User: The target is a DUF2007 domain-containing protein from Desulforamulus.

Target sequence: MFCPKCKCEYREGFTVCADCKIQLVDELQEEIPQNKEYIQYVYIMSSLNPGEITFIKSILESENITYYIKGENNLYTPLTEPARVMVSKEQAELVKVLLREL

Starting minibinder: SRAALIKQLEKIIEEFMKALKKFHPVLREYRRIILRRAKREKAEEEEEEEEPPPPPPEEEEEEAKIKKRYKKRKKKIKRLIREINELIAALQ

Modelled complex:
């Protein structure tokens, strides 16, 4: 029996990790992130326009939205790839409503 | 001249940043109206028997003033964005 969080092995008869307080499993899964991001992000929009990206960032920060801009560095060079606005899943509907009114 | 375009771009970026600062409190005031509208649309989509009542006439007048200020500030920001893009293109 193994703890999926701390990877500690327990002998038979144990059902809960004493340290993590989570249920033990028979086999460890290799895809269990130990310290990865816990936030799911949703795509909202793309833009090649640095001014538009700055405007969107200003709004998101003013509203305390958890976000990141994928490929933002491309806006500082003459590239054709757009920057992509990614917002936390929990806040995506609020963001869609706010941006629809723009 | 390229130097003149760069100086013009710096000036309009400053105007843009100022416009963003002025926009934030207006957006904050308008957020209540936006969220109420989204809640009403959700109620209509789910075919709820009763939707929120419309606001009183006095509140509608206040909201119209807030919406007008919001649209005015938004229009200025979008113009500044367009002008910034034109200057950047001219520098390339």
């Amino acid at each position: 029996m193994f703890c999926p969080k701390c990877k500690c092995e327990y002998r038979e008869g144990f059902t809960v990790c004493a340290d993590c307080k989570i249920q033990l499993v028979d086999e460890l899964q290799e895809e269990i992130p130990q310290n990865k991001e816990y936030i799911q992000y949703v795509y909202i929009m793309s833009s090649l326009n640095p001014g538009e990206i700055t405007f969107i960032k200003s709004i998101l920060e003013s509203e305390n939205i958890t976000y990141y801009i994928k490929g933002e560095n491309n806006l500082y060079t003459p590239l054709t790839e757009p920057a992509r606005v990614m917002v936390s899943k929990e806040q995506a509907e609020l963001v869609k409503v706010l941006l629809r009114e723009l | 001249s390229r130097a003149a375009l760069i100086k013009q771009l710096e000036k309009i970026i400053e105007e843009f940043m100022k416009a963003l600062k002025k926009f934030h409190p207006v957006l904050r005031e308008y957020r209540r109206i936006i969220l109420r509208r989204a809640k009403r649309e959700k109620a209509e989509e789910e075919e709820e028997e009763e939707e929120p009542p419309p606001p009183p006439p006095e509140e509608e007048e206040e909201e119209a003033k807030i919406k007008k200020r919001y649209k005015k500030r938004k229009k200025k920001i979008k113009r500044l964005i367009r002008e910034i893009n034109e200057l950047i293109a001219a520098l390339q």

All structures and binding effects here are predictions from computer models, not measurements.

Is H24M expected to enhance or reduce affinity?

Advisor: It is expected to reduce it sharply. His24, in the binder's first helix, hydrogen-bonds to the target's Ser58 and rests against Ser62. With methionine, no reliable binding arrangement emerges, perhaps because it cannot supply that polar bonding.

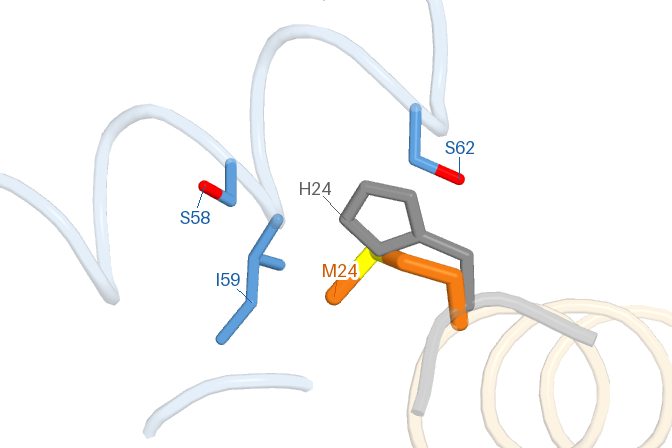
H24M near target Ser58, Ile59 and Ser62, with the old side chain gray, the new one orange and target residues blue. These views use one predicted model apiece and draw its polar contacts as dashes; a bond that most other predictions lack is treated as absent in the text.

User: True or false: Y70R would boost predicted affinity.

Advisor: False; predicted affinity plunges. Tyr70, in the binder's second helix, hydrogen-bonds to the backbone of target Glu101. The arginine variant has no dependable placement, so the cause is unclear.

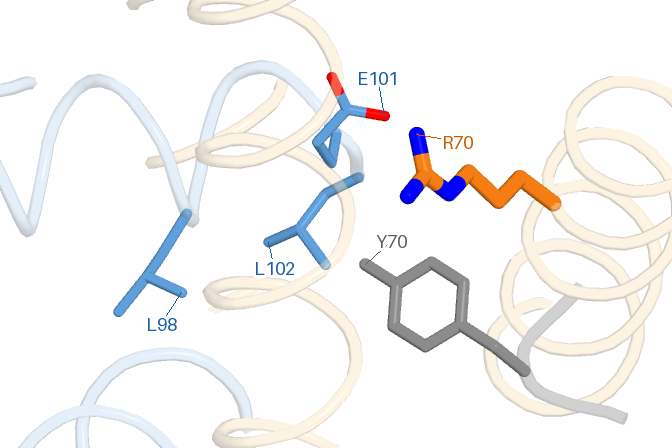
Y70R overlaid on the template's pose, near target Leu98, Glu101 and Leu102.

User: Is A38L/E41D harmful or helpful to the modelled complex?

Advisor: Harmful. In the first helix, Ala38 touches target Val97, whereas leucine meets Glu93. Binder Glu41 loses its salt bridge to target Arg100, plausibly because aspartate is shorter, though either replacement could be responsible.

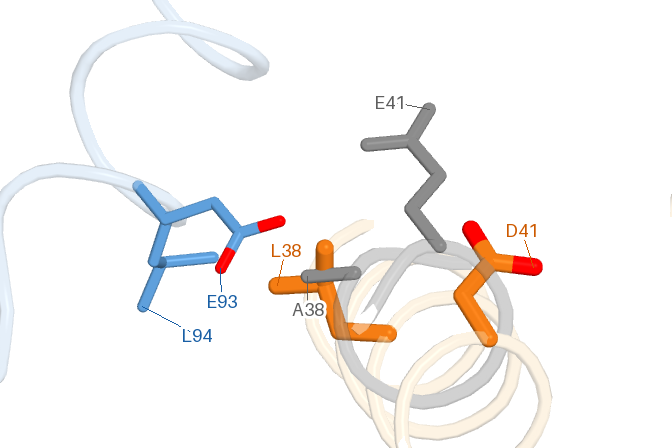
A38L/E41D near target Glu93 and Leu94.

User: What is your best estimate: does L27R strengthen, weaken or preserve binding?

Advisor: It strengthens it greatly, by this estimate. First-helix Leu27 only packs against target Ile59. Arginine keeps that contact, hydrogen-bonds to Ser62 and forms a salt bridge with Glu63. Its long stem and charged tip seem to suit this boundary between greasy and polar surface. This variant becomes the template.

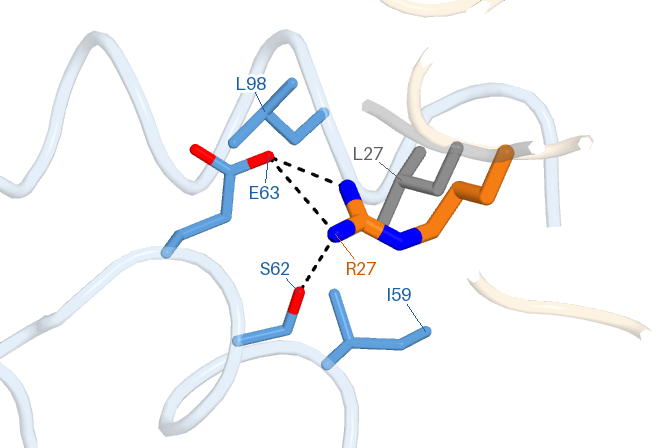
L27R near target Ile59, Ser62 and Glu63.

User: How would F16L change the interaction?

Advisor: It is predicted to weaken it severely. First-helix Phe16 lies against the target's Thr54 and Phe55. Leucine is also hydrophobic but gives no credible docking, and the contacts don't reveal why.

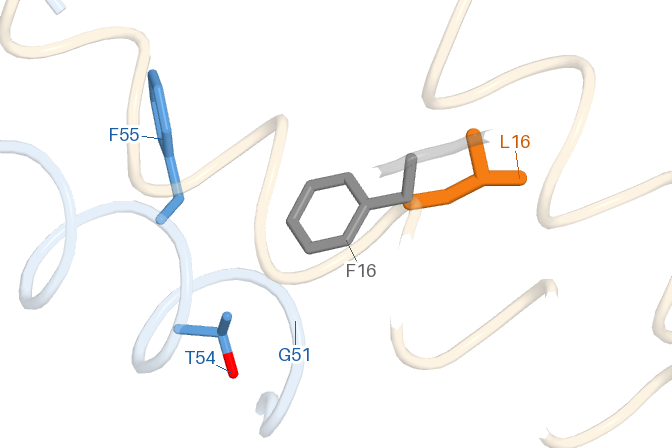
F16L overlaid on the template's pose, near target Gly51, Thr54 and Phe55.

User: With F23I, does the binder become less sticky?

Advisor: Yes, less sticky in the prediction. First-helix Phe23 spans target Phe55 and Ile59, while isoleucine reaches only Phe55. The ring probably covers this hydrophobic patch better.

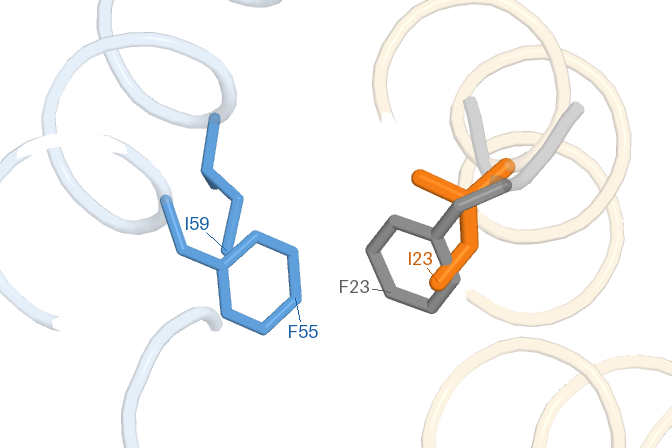
F23I near target Phe55 and Ile59.

User: Is E41W expected to enhance or reduce affinity?

Advisor: It is expected to reduce it. Tryptophan gives up the salt bridge to target Arg100 and finds no lasting partner. Binder Arg37 also loses its bridge to Glu101. Together with the aspartate variant, this suggests position 41 benefits from both charge and reach.

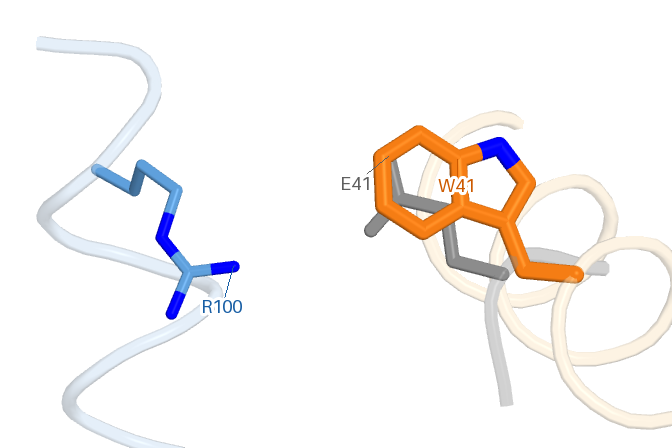
E41W near target Arg100.

User: True or false: R31H/N85S would boost predicted affinity.

Advisor: False; predicted affinity stays about level. First-helix Arg31 pairs with target Glu63, whereas histidine leans on Leu98. In the second helix, Asn85 touches target Asn49 and serine hydrogen-bonds to it. These exchanges may offset each other, and the template stays.

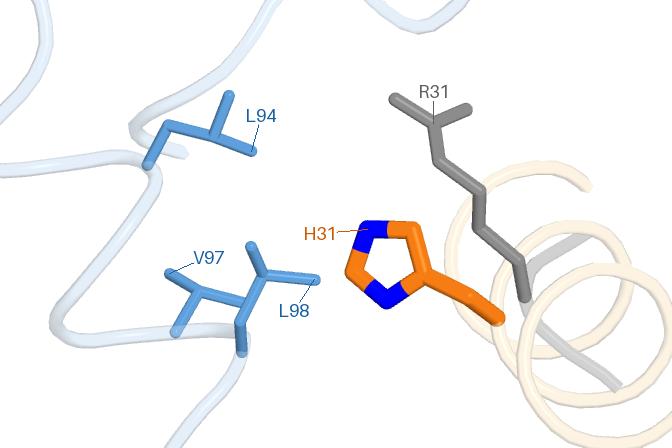
R31H near target Leu94, Val97 and Leu98.

User: Is R31Y/L35F harmful or helpful?

Advisor: Neither; it is computed to be roughly neutral. Tyr31 trades the Glu63 salt bridge for packing against target Leu98 and Glu101, plus a hydrogen bond to Leu98's backbone. One turn along, Phe35 rests on target Val97, which leucine only grazes. Arg31 seems replaceable, perhaps because Arg27 also engages Glu63. Neither replacement is kept.

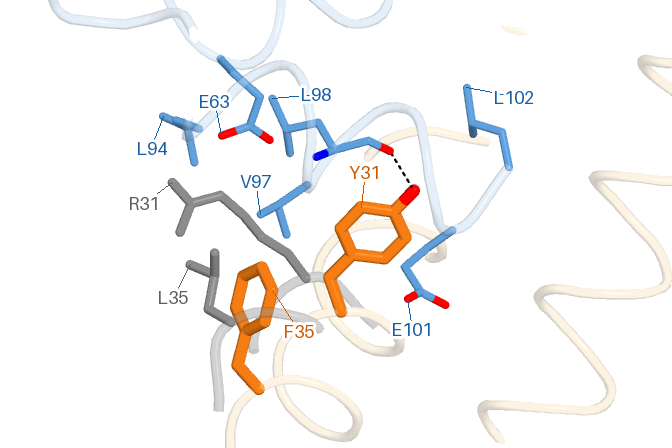
R31Y/L35F near target Glu63, Val97, Leu98 and Glu101.

User: Would you estimate that I81V/N85I strengthens, weakens or preserves binding?

Advisor: It preserves it, by this estimate. In the second helix, Val81 keeps isoleucine's contacts with target Gly51 and Glu52 and loses Phe55, while its backbone hydrogen-bonds to Asn49. Ile85 touches Asn49 as asparagine does. This region appears tolerant, and the template is unchanged.

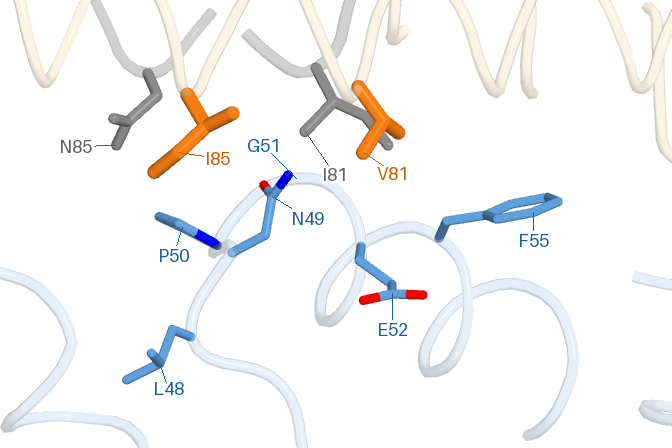
I81V/N85I near target Asn49, Gly51, Glu52 and Phe55.

User: How would F16L/Y30T change the interaction?

Advisor: It would weaken it greatly in the model, leaving no trustworthy arrangement. First-helix Tyr30 only brushes target Glu101. F16L alone has a similar outcome, so this says little about threonine.

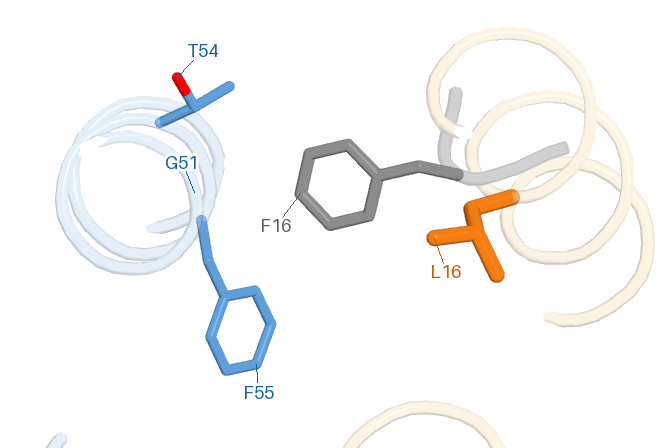
F16L overlaid on the template's pose, beside target Gly51, Thr54 and Phe55.

User: With I12N/F16V, does the binder become less sticky?

Advisor: No, it is predicted to become stickier. Position 12, in the first helix, has no stable target contact either way. Val16 gives up the ring's packing and just skims target Gly51 and Thr54. Meanwhile, binder Leu9 and Ile13 gain contact with Pro50, and Met17 with Thr54. A smaller side chain may let the helix settle differently, but size alone doesn't explain leucine's result, and Asn12 may contribute. Both replacements enter the template.

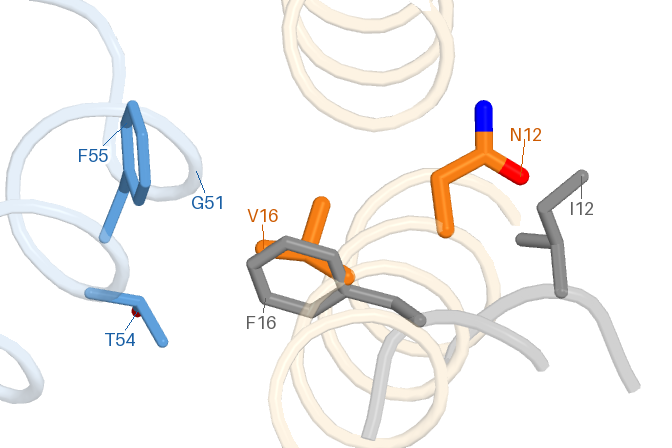
I12N/F16V near target Gly51, Thr54 and Phe55.

User: Is Y70F/I77V expected to enhance or reduce affinity?

Advisor: It is expected to reduce it drastically, with no convincing complex. In the template's second helix, Tyr70 lightly touches target Glu101 and Leu102, and Ile77 packs against Phe55. Losing either the hydroxyl or some hydrophobic bulk could matter.

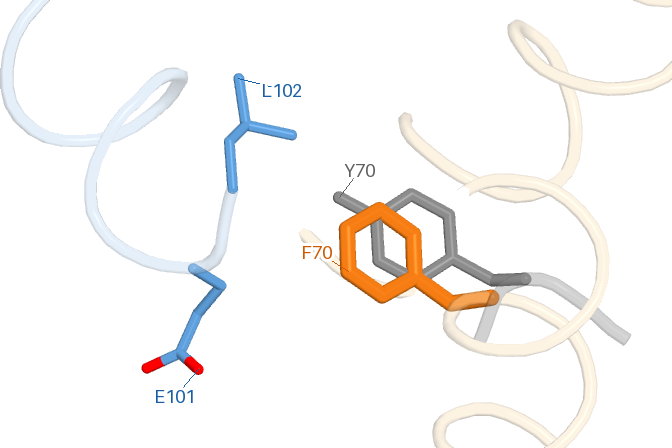
Y70F near target Glu101 and Leu102.

User: True or false: L20I/I34M would boost predicted affinity.

Advisor: True, predicted affinity goes up. In the first helix, Ile20 keeps leucine's contacts with target Thr54 and Phe55 but leaves Ser58. Met34 loses isoleucine's packing against Val97 and Glu101. Binder Tyr70 gains a hydrogen bond and Lys74 a salt bridge to Glu101, so the benefit may be indirect. Both replacements join the template, with neither individually credited.

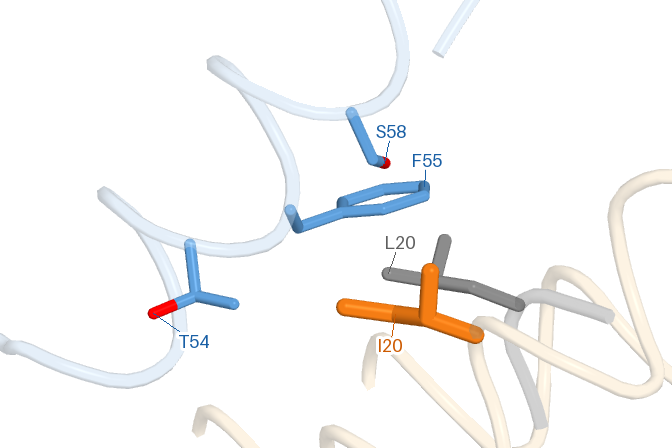
L20I near target Thr54, Phe55 and Ser58.

User: Is V16F/R28K harmful or helpful?

Advisor: Very harmful, as modelled. Val16 touches target Gly51, and phenylalanine adds Thr54 and Phe55. First-helix Lys28 bonds to the backbone of target Ser62, where arginine has no firm contact. However, the binder shifts, and its Ile13 loses Pro50, Ile20 loses Thr54 and Tyr70 loses its Glu101 bond. New local contacts apparently come at the expense of the overall fit.

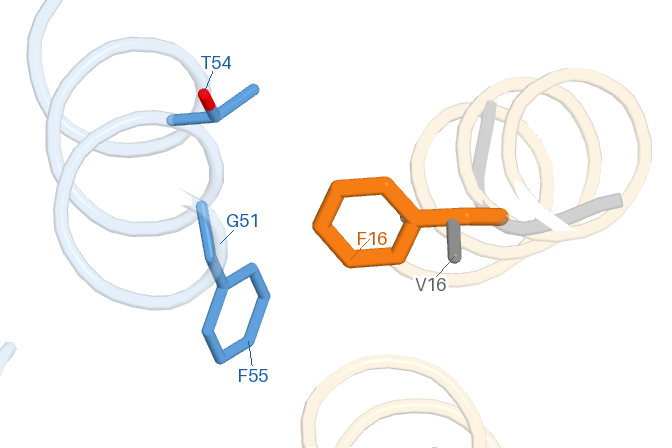
V16F near target Gly51, Thr54 and Phe55, with the old binder overlaid on the new pose.

User: By your estimate, does F23Y/R36Q strengthen, weaken or preserve binding?

Advisor: It preserves it, by this estimate. Tyr23 packs against target Phe55 as phenylalanine does, consistent with a preference for a ring. First-helix position 36 stays clear of the target. The Tyr70 hydrogen bond and Lys74 salt bridge to Glu101 disappear at little apparent cost, so they may not be decisive. The template stays.

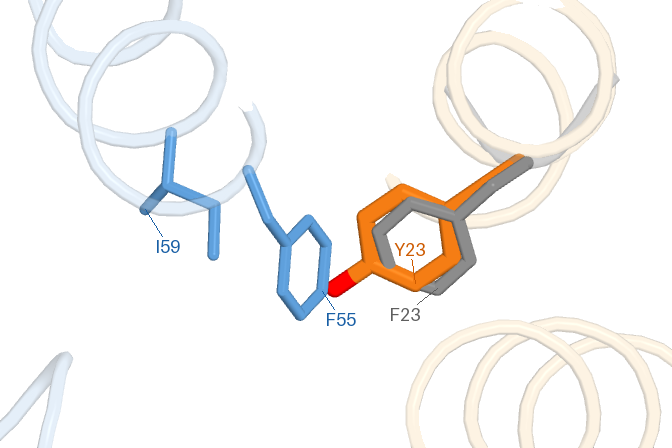
F23Y near target Phe55 and Ile59.

User: How would K65A/K76E change the interaction?

Advisor: It likely wouldn't change predicted binding. Neither second-helix position holds a target contact before or after, which probably explains why the charge changes matter little. They are not adopted.

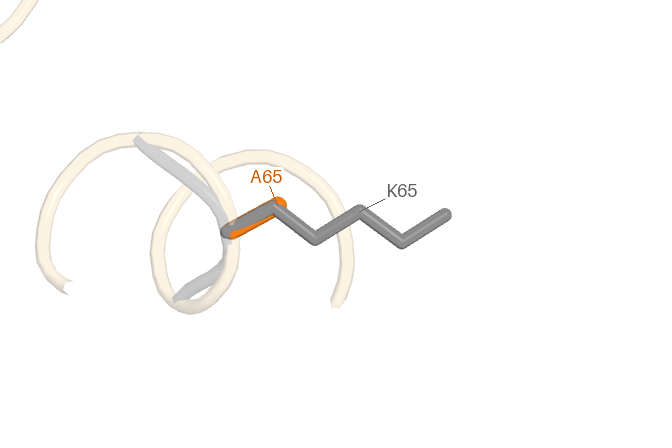
K65A, with no target residue close enough to draw.

User: Which design comes out best, and what does this target want?

Advisor: The best carries I12N/F16V/L20I/L27R/I34M and is predicted to bind far better than the starting design.

Final sequence: SRAALIKQLEKNIEEVMKAIKKFHPVRREYRRIMLRRAKREKAEEEEEEEEPPPPPPEEEEEEAKIKKRYKKRKKKIKRLIREINELIAALQ

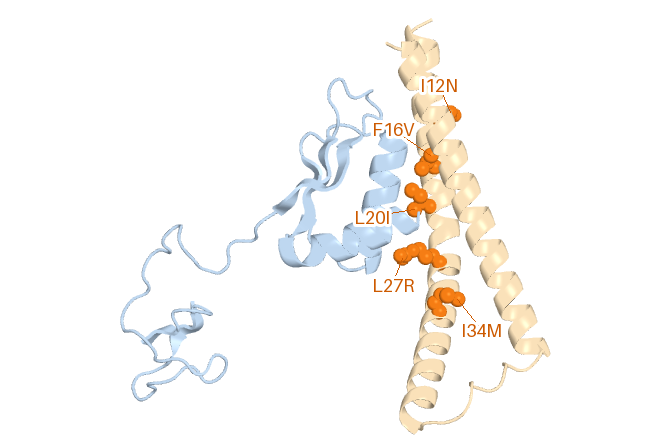
The final complex, with the target pale blue, the binder pale orange and side chains that differ from the start as orange spheres.

The predictions favor hydrophobic cover for target Phe55, supplied by binder Ile20, Ile77, Ile81 and an aromatic ring at 23. Beside that patch, they favor His24 bonding to target Ser58 and, most clearly, Arg27 reaching across Ile59 to Ser62 and Glu63. Near target Pro50 and Gly51, they favor binder Ile13 and the small Val16, tested together with Asn12. Tyr70 and Lys74 hold the target's end at Glu101 and Leu102.

Binder positions 31 and 85 appear flexible. The predictions argue against methionine at 24, leucine at 16, isoleucine at 23, and replacing Glu41 or Tyr70 in the ways tried. They also caution against adding contacts that shift the binder out of place.